Mutating a minibinder against MMS19

The site on the MMS19 nucleotide excision repair protein posed a problem of mixed chemistry. Its largely helical surface set leucines, valines and a phenylalanine among histidines, glutamines and a lysine, so a binder had to cover greasy side chains while accommodating their polar neighbors. All structures and changes in binding described here were computed, and none was measured.

Target sequence: MRGIWQQPVNRCSAMAETALWGLLEEFLVGEQDSKSAEVAAGVKDGVFTVLQVVESLGSCLANPEPRMRGKGVQLLSQVLLECYSQITEKEVEVLVVFYENRLKDHHLITPYVLQGLMALSMCNVLPQGLAVSVLKSIFQEVHVQVRNHSLSF

Starting binder, a three-helix design and the initial parent sequence: QQSRSSESGSESRFAEEIFRFALRLAFPFFPKADPEEAIEVLEEAMEAAESMPPEFRREFLEFIASMMRQLIESLEEESRSSDDDSADDESSQ

This is the structural model for those sequences.
Amino acid sequence: MRGIWQQPVNRCSAMAETALWGLLEEFLVGEQDSKSAEVAAGVKDGVFTVLQVVESLGSCLANPEPRMRGKGVQLLSQVLLECYSQITEKEVEVLVVFYENRLKDHHLITPYVLQGLMALSMCNVLPQGLAVSVLKSIFQEVHVQVRNHSLSF
Amino acid sequence: QQSRSSESGSESRFAEEIFRFALRLAFPFFPKADPEEAIEVLEEAMEAAESMPPEFRREFLEFIASMMRQLIESLEEESRSSDDDSADDESSQ
Repeated sequence: MRGIWQQPVNRCSAMAETALWGLLEEFLVGEQDSKSAEVAAGVKDGVFTVLQVVESLGSCLANPEPRMRGKGVQLLSQVLLECYSQITEKEVEVLVVFYENRLKDHHLITPYVLQGLMALSMCNVLPQGLAVSVLKSIFQEVHVQVRNHSLSF
Repeated sequence: QQSRSSESGSESRFAEEIFRFALRLAFPFFPKADPEEAIEVLEEAMEAAESMPPEFRREFLEFIASMMRQLIESLEEESRSSDDDSADDESSQ
């Protein structure tokens, strides 16, 4: 009785996941502009959740190459910009922690991390204390970035 | 250390872009933060500004001052709202 997703009795959920994977694959290969909108539409329509998008991006988001991680973060942030009104309080908590950790990742990823935090700032539901946490993380990252710049002559 | 291209020129421009984007991003979060906690964050950021390169420090301090002013105005509005009607005995304001 391993994972419900592997049993035939749950075909509808498996087909929704398969459709999501197809869209993500197309985005990751190089077609980014229209595919994020299609993923966002799936979230808006309740076909899958934004956390399922994160799960499906897992190997990309954990990829050893910063460029691949950046594409994963870019897609997620673009989806959030389209569907921030659909994000639950629990999802916001999880996503904020994710993005705060990615501020420490790689400088090439940082613009997409900030874009995702921008989307989360527009959510109607923001758990208490989260705004302050994000502000601290943003200012810490700003200081790191400009400090490293000043050490490069 | 090869060719990441012009590490000095490219990183300088990148740091400026990140700096400004981060300040733009911080702006929408301040209204959602508890004003007293946000002021503490701004005070910490202001202390850290001493270690900033001069080309960023001025712009950063101007942003901090702007946000501090908005938070103080927010606290004054809350005080006026919760003050019921005592505002006129403070009309010597």

The first design changed binder isoleucine 64 to methionine in helix 3, where the isoleucine grazed target Phe139. Predicted binding was much worse. Met64 made no lasting target contact, and binder Lys32 lost its hydrogen bond to the target's Ser121 backbone. These contacts hardly explained so large a loss.

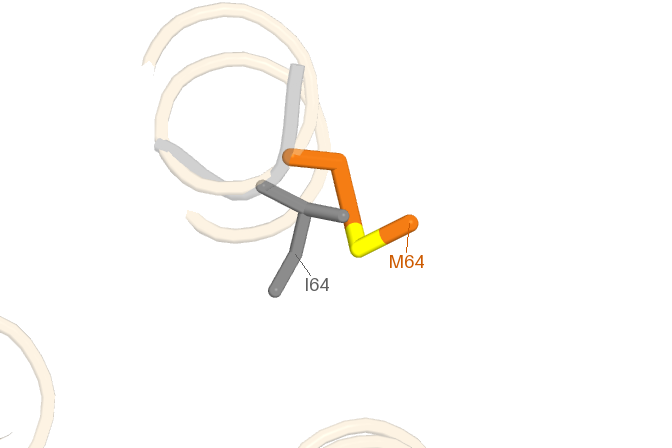
Isoleucine 64 to methionine, with the old binder laid onto the new pose, the old side chain gray and the new orange; target residues, blue elsewhere, are too distant to be drawn. Dashes in these pictures mark polar contacts in a single prediction; only those that persist from model to model count as bonds in the text.

Leucine 25 to valine shortened a helix 1 side chain that lay against target Leu114, Leu117, Met118 and Ile138. This made the modelled binder stickier, and it became the parent sequence. Val25 kept all but Ile138, which binder Ala26 picked up as it left Phe139. Binder Phe21 and Ala22 also reached target Met118 and Leu114, respectively, suggesting that the smaller residue let the helix settle more snugly.

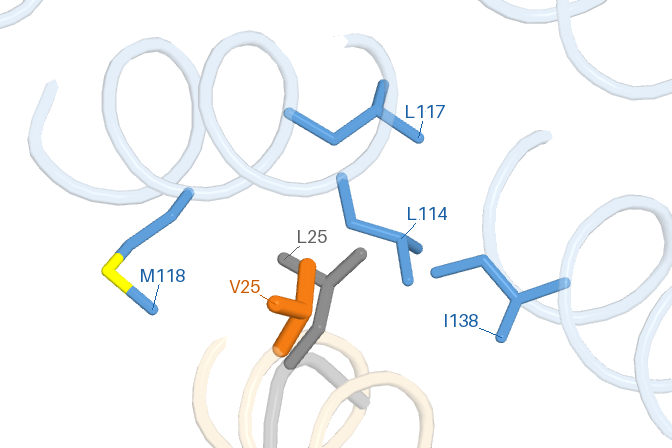
Leucine 25 to valine, with target Leu114, Leu117, Met118 and Ile138.

One design combined phenylalanine 14 to tyrosine, phenylalanine 30 to isoleucine, valine 41 to glutamate and phenylalanine 63 to aspartate. On the target, Phe14 had touched His107 and Pro111, and the others shared Phe139, with Phe30 also on Leu135 and Val41 on Lys136. This binder fell far short of the parent in the prediction, with no reliable placement. Acids beside an aromatic ring were plausibly costly, but no mutation could be singled out.

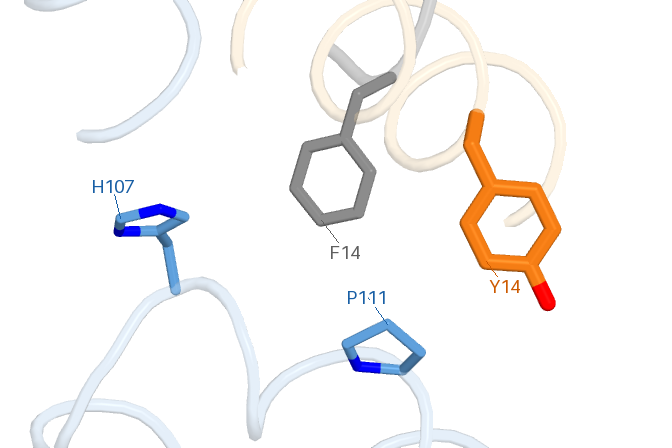
Phenylalanine 14 to tyrosine, laid onto the earlier pose, with target His107 and Pro111.

Phenylalanine 14 to arginine replaced the helix 1 ring resting on target His107 and Pro111. It appeared strongly unfavorable to predicted binding. Arg14 only brushed His107, the binder shifted, and its Lys32 no longer leaned on target Ser121. A long, charged side chain may have suited this spot poorly.

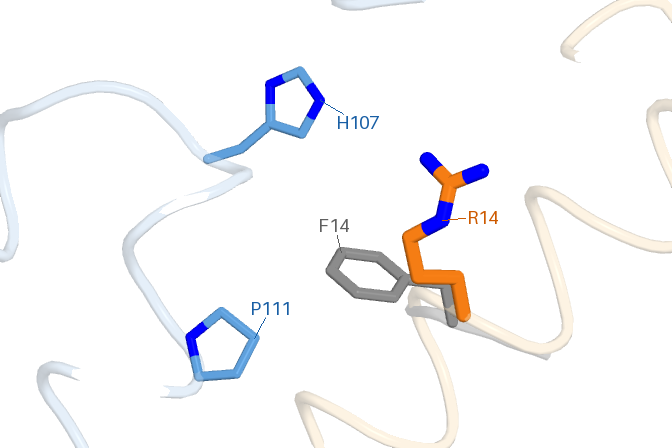
Phenylalanine 14 to arginine, with target His107 and Pro111.

Alanine 45 to isoleucine enlarged a helix 2 residue touching target Phe139. Computed affinity moved downward. Ile45 still met Phe139, and binder Ala26 regained it, so lost contacts were not the explanation. The branched side chain perhaps crowded a space suited to a methyl group.

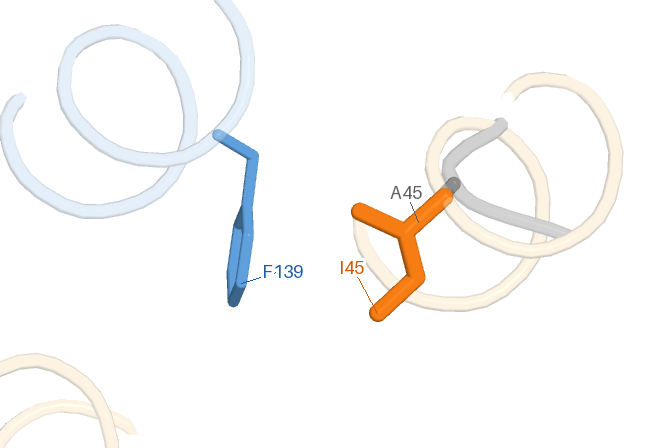
Alanine 45 to isoleucine, with target Phe139.

Serine 12 to phenylalanine, phenylalanine 29 to leucine, alanine 48 to leucine and alanine 65 to arginine came together. Phe29 had nestled among target Leu117, Ser121, Leu126, Ala131, Val134 and Leu135. Ser12 and Ala48 had skimmed target His149 and His143, respectively, and Ala65 had no regular partner. Predicted binding was essentially unaffected, and the parent stayed. Leu29 lost Leu117 and Leu126, while Leu48 gained target Phe139, Gln140 and firmer contact with His143. Phe12 and Arg65 added little. Gains and losses may have cancelled.

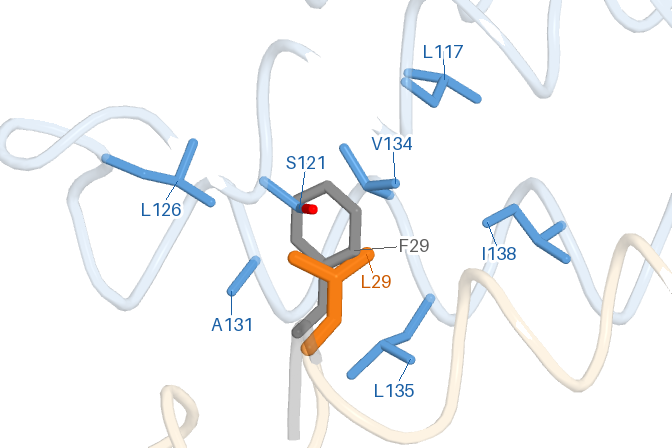
Phenylalanine 29 to leucine, with target Leu117, Ser121, Leu126, Ala131, Val134, Leu135 and Ile138.

Phenylalanine 29 to leucine was then made alone, in that same mostly hydrophobic pocket. It left the modelled binder less sticky. Target Leu117 and Leu126 were again out of reach, despite a new salt bridge between binder Glu40 and target Lys136. Leucine probably underfilled the pocket, a cost that its companion mutations had apparently offset.

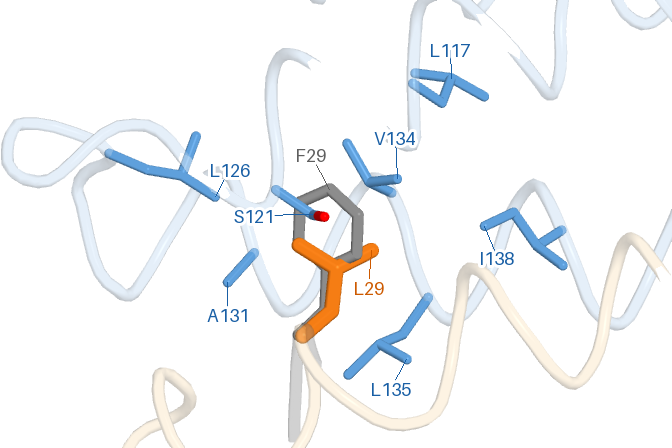
Phenylalanine 29 to leucine alone, with target Leu117, Ser121, Leu126, Ala131, Val134, Leu135 and Ile138.

Glutamate 11 to leucine altered a helix 1 residue that just reached target His149. This binder was predicted to perform like the parent and was not kept. Leu11 only grazed target His149, Ser152 and Phe153, probably burying too little surface to matter.

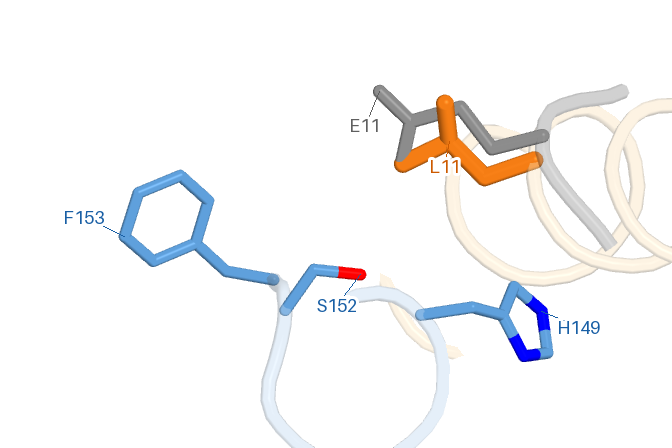
Glutamate 11 to leucine, with target His149, Ser152 and Phe153.

Another design joined phenylalanine 29 to valine, lysine 32 to serine, serine 51 to tyrosine and methionine 52 to glutamine. Phe29 had filled its pocket, while Lys32 lay on target Ser121 and Leu126 and hydrogen-bonded to the Cys123 backbone. Ser51 had hydrogen-bonded to target His143, which Met52 also touched. The set seemed highly unfavorable to computed binding, and no dependable pose emerged. Valine likely underfilled the pocket, though the other mutations could have contributed.

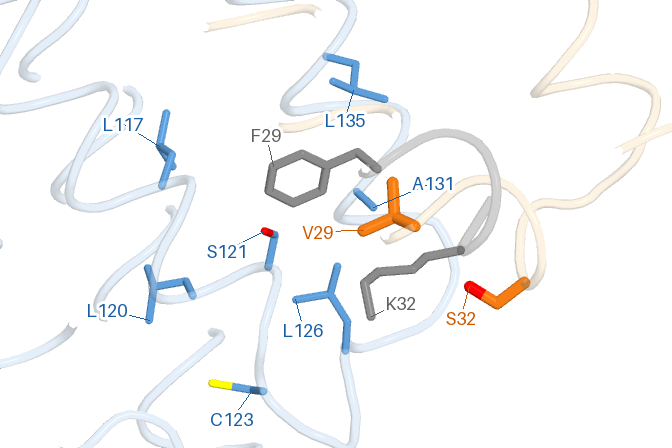
Phenylalanine 29 to valine and lysine 32 to serine, with target residues including Leu117, Ser121, Cys123, Leu126 and Leu135.

Alanine 33 to leucine extended a loop residue lightly touching target Ala131 and Val132. Expected affinity barely moved, and the parent stood. Leu33 settled on both and on target Leu135, but binder Phe30 lost target Phe139. Packing seemed redistributed more than improved.

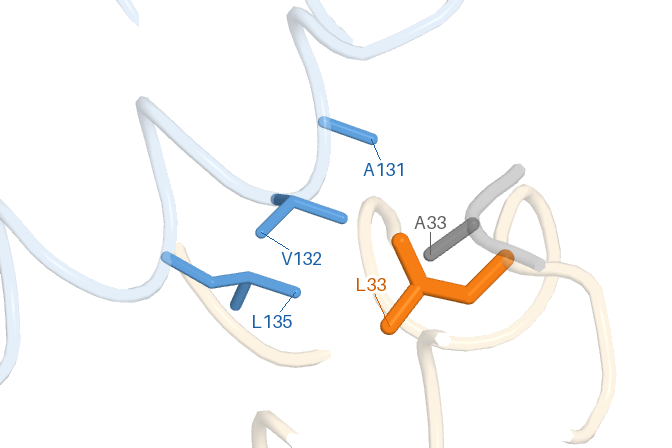
Alanine 33 to leucine, with target Ala131, Val132 and Leu135.

Isoleucine 18 to tyrosine put a ring in helix 1 where the isoleucine met target Thr110 and Pro111. Modelled binding was about the same, and the mutation was dropped. Tyr18 traded Thr110 for target Gln145, while binder Phe14 left Pro111, apparently an even exchange.

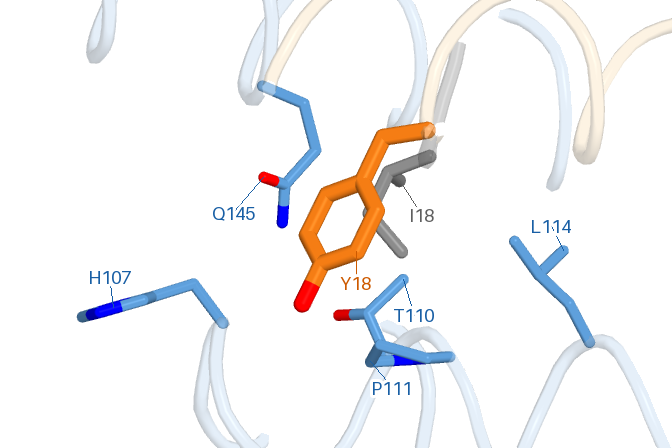
Isoleucine 18 to tyrosine, with target His107, Thr110, Pro111, Leu114 and Gln145.

Phenylalanine 30 to arginine replaced a helix 1 ring lying on target Leu135 and Phe139. It rendered the binder far less sticky in the prediction, with no credible pose. Removing the ring and pressing a charge against nonpolar side chains probably spoiled the central patch.

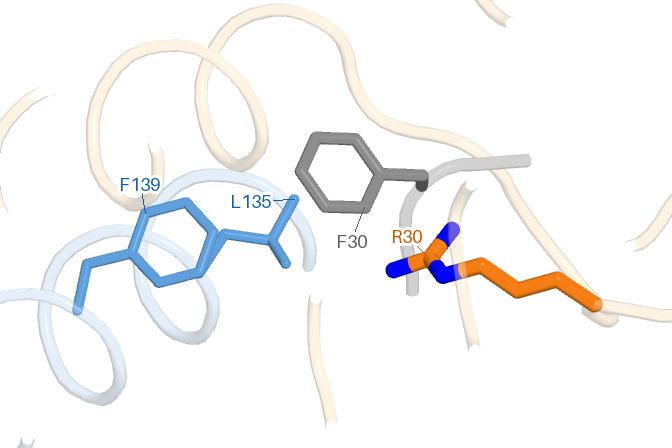
Phenylalanine 30 to arginine, laid onto the earlier pose, with target Leu135 and Phe139.

Phenylalanine 29 to leucine and phenylalanine 30 to isoleucine were combined with glutamate 44 to arginine and phenylalanine 60 to valine. Phe29 and Phe30 had shared target Leu135, Phe30 and Phe60 had shared Phe139, and Glu44 had no consistent partner. This binder was computed to underperform the parent by a wide margin. Leu29 held only target Ala131 and Leu135, and the other new residues held nothing steadily. Losing several rings at once probably hollowed out the interface.

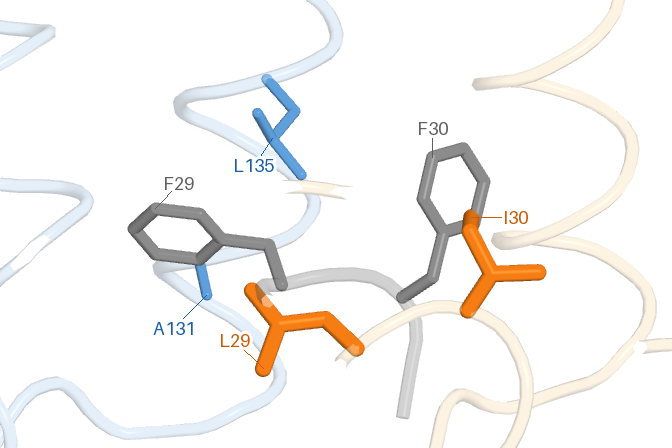
Phenylalanine 29 to leucine and phenylalanine 30 to isoleucine, with the old binder laid onto the new pose beside target Ala131 and Leu135.

Proline 28 to lysine, lysine 32 to valine, methionine 52 to threonine and phenylalanine 56 to threonine formed one design. On the target, Pro28 had touched Ser121, Lys32 had held Ser121, Cys123 and Leu126, Met52 had met His143, and Phe56 had covered Val146. Together they appeared very unfavorable to predicted binding. The binder shifted, and none of the replacements kept a stable contact, perhaps because both ends of the interface were loosened.

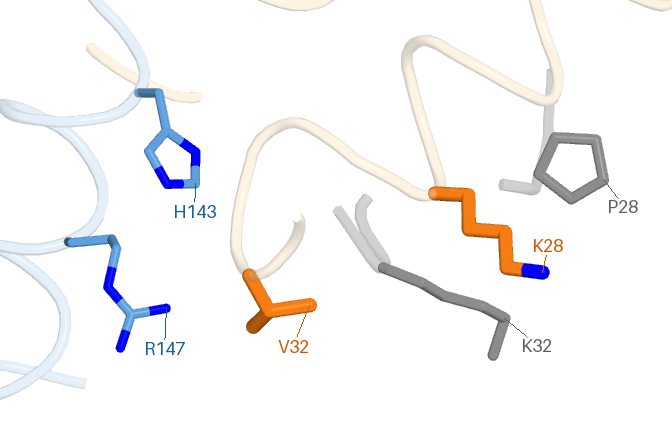
Lysine 32 to valine and proline 28 to lysine, with the old binder laid onto the new pose beside target His143 and Arg147.

Phenylalanine 14 to valine removed the ring from target His107 and Pro111. Computed affinity hardly changed, and the parent was retained. Val14 had no persistent target contact, so the ring seemed dispensable. The earlier arginine result therefore probably reflected the added charge or length.

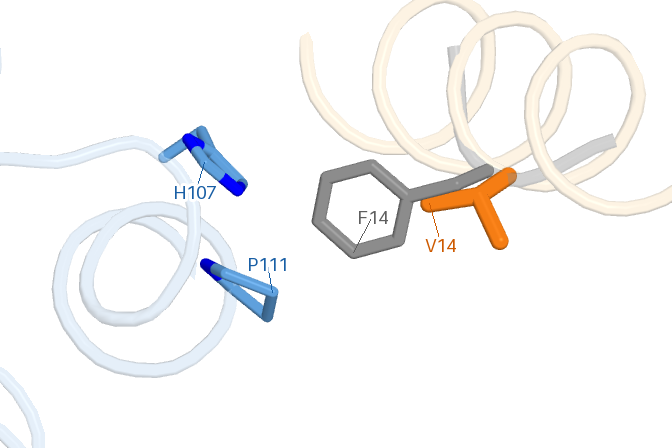
Phenylalanine 14 to valine, with target His107 and Pro111.

Alanine 15 to lysine, glutamate 44 to tyrosine, alanine 48 to leucine and methionine 52 to phenylalanine were made together. Ala15 had touched target His149, Glu44 had lacked a partner, and Ala48 and Met52 had bordered target His143, the alanine only faintly. Predicted binding was better, and all were carried forward. On the target, Lys15 lay along Val146 and hydrogen-bonded to the Asn148 backbone, while Tyr44 rested on Lys136 and Gln140, hydrogen-bonding to the latter. Leu48 covered Phe139 and His143, and Phe52 covered His143 and Val146. Broader coverage of this helix plausibly helped, though no mutation could be credited alone.

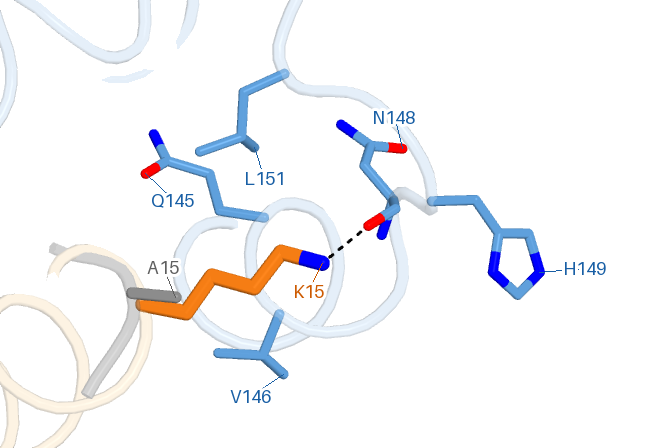
Alanine 15 to lysine, with target Gln145, Val146, Asn148, His149 and Leu151.

The best design overall carried Lys15, Val25, Tyr44, Leu48 and Phe52, and was predicted to bind far better than the starting binder, with a confidently modelled interface.

Final sequence: QQSRSSESGSESRFKEEIFRFALRVAFPFFPKADPEEAIEVLEYAMELAESFPPEFRREFLEFIASMMRQLIESLEEESRSSDDDSADDESSQ

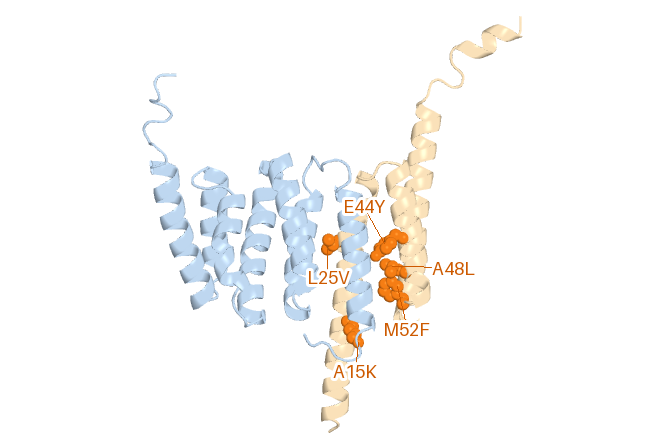
The whole final complex, with the target pale blue, the binder pale orange and side chains that differ from the start as orange spheres.

The predictions favored a hydrophobic center with closely matched side chains. Binder position 29 did best with phenylalanine, reaching target Leu117 and Leu126, and position 30 with phenylalanine on target Leu135. Smaller residues were preferred at binder positions 25 and 45: valine against target Leu114, Leu117 and Met118, and alanine against Phe139. Binder Phe56, Phe60 and Phe63 completed the cover of target Val146 and Phe139, though none was tested alone.

At the margins, the favored design kept binder Lys32 bonded to the target backbone and added, as a group, Lys15 and bulky residues at 44, 48 and 52, along the target stretch from Lys136 to Asn148. Binder positions 11, 18 and 33 tolerated the substitutions tried without benefit, as 14 did valine. The predictions argued against arginine at binder positions 14 and 30, methionine at 64, added bulk at 45, and removing several central rings together.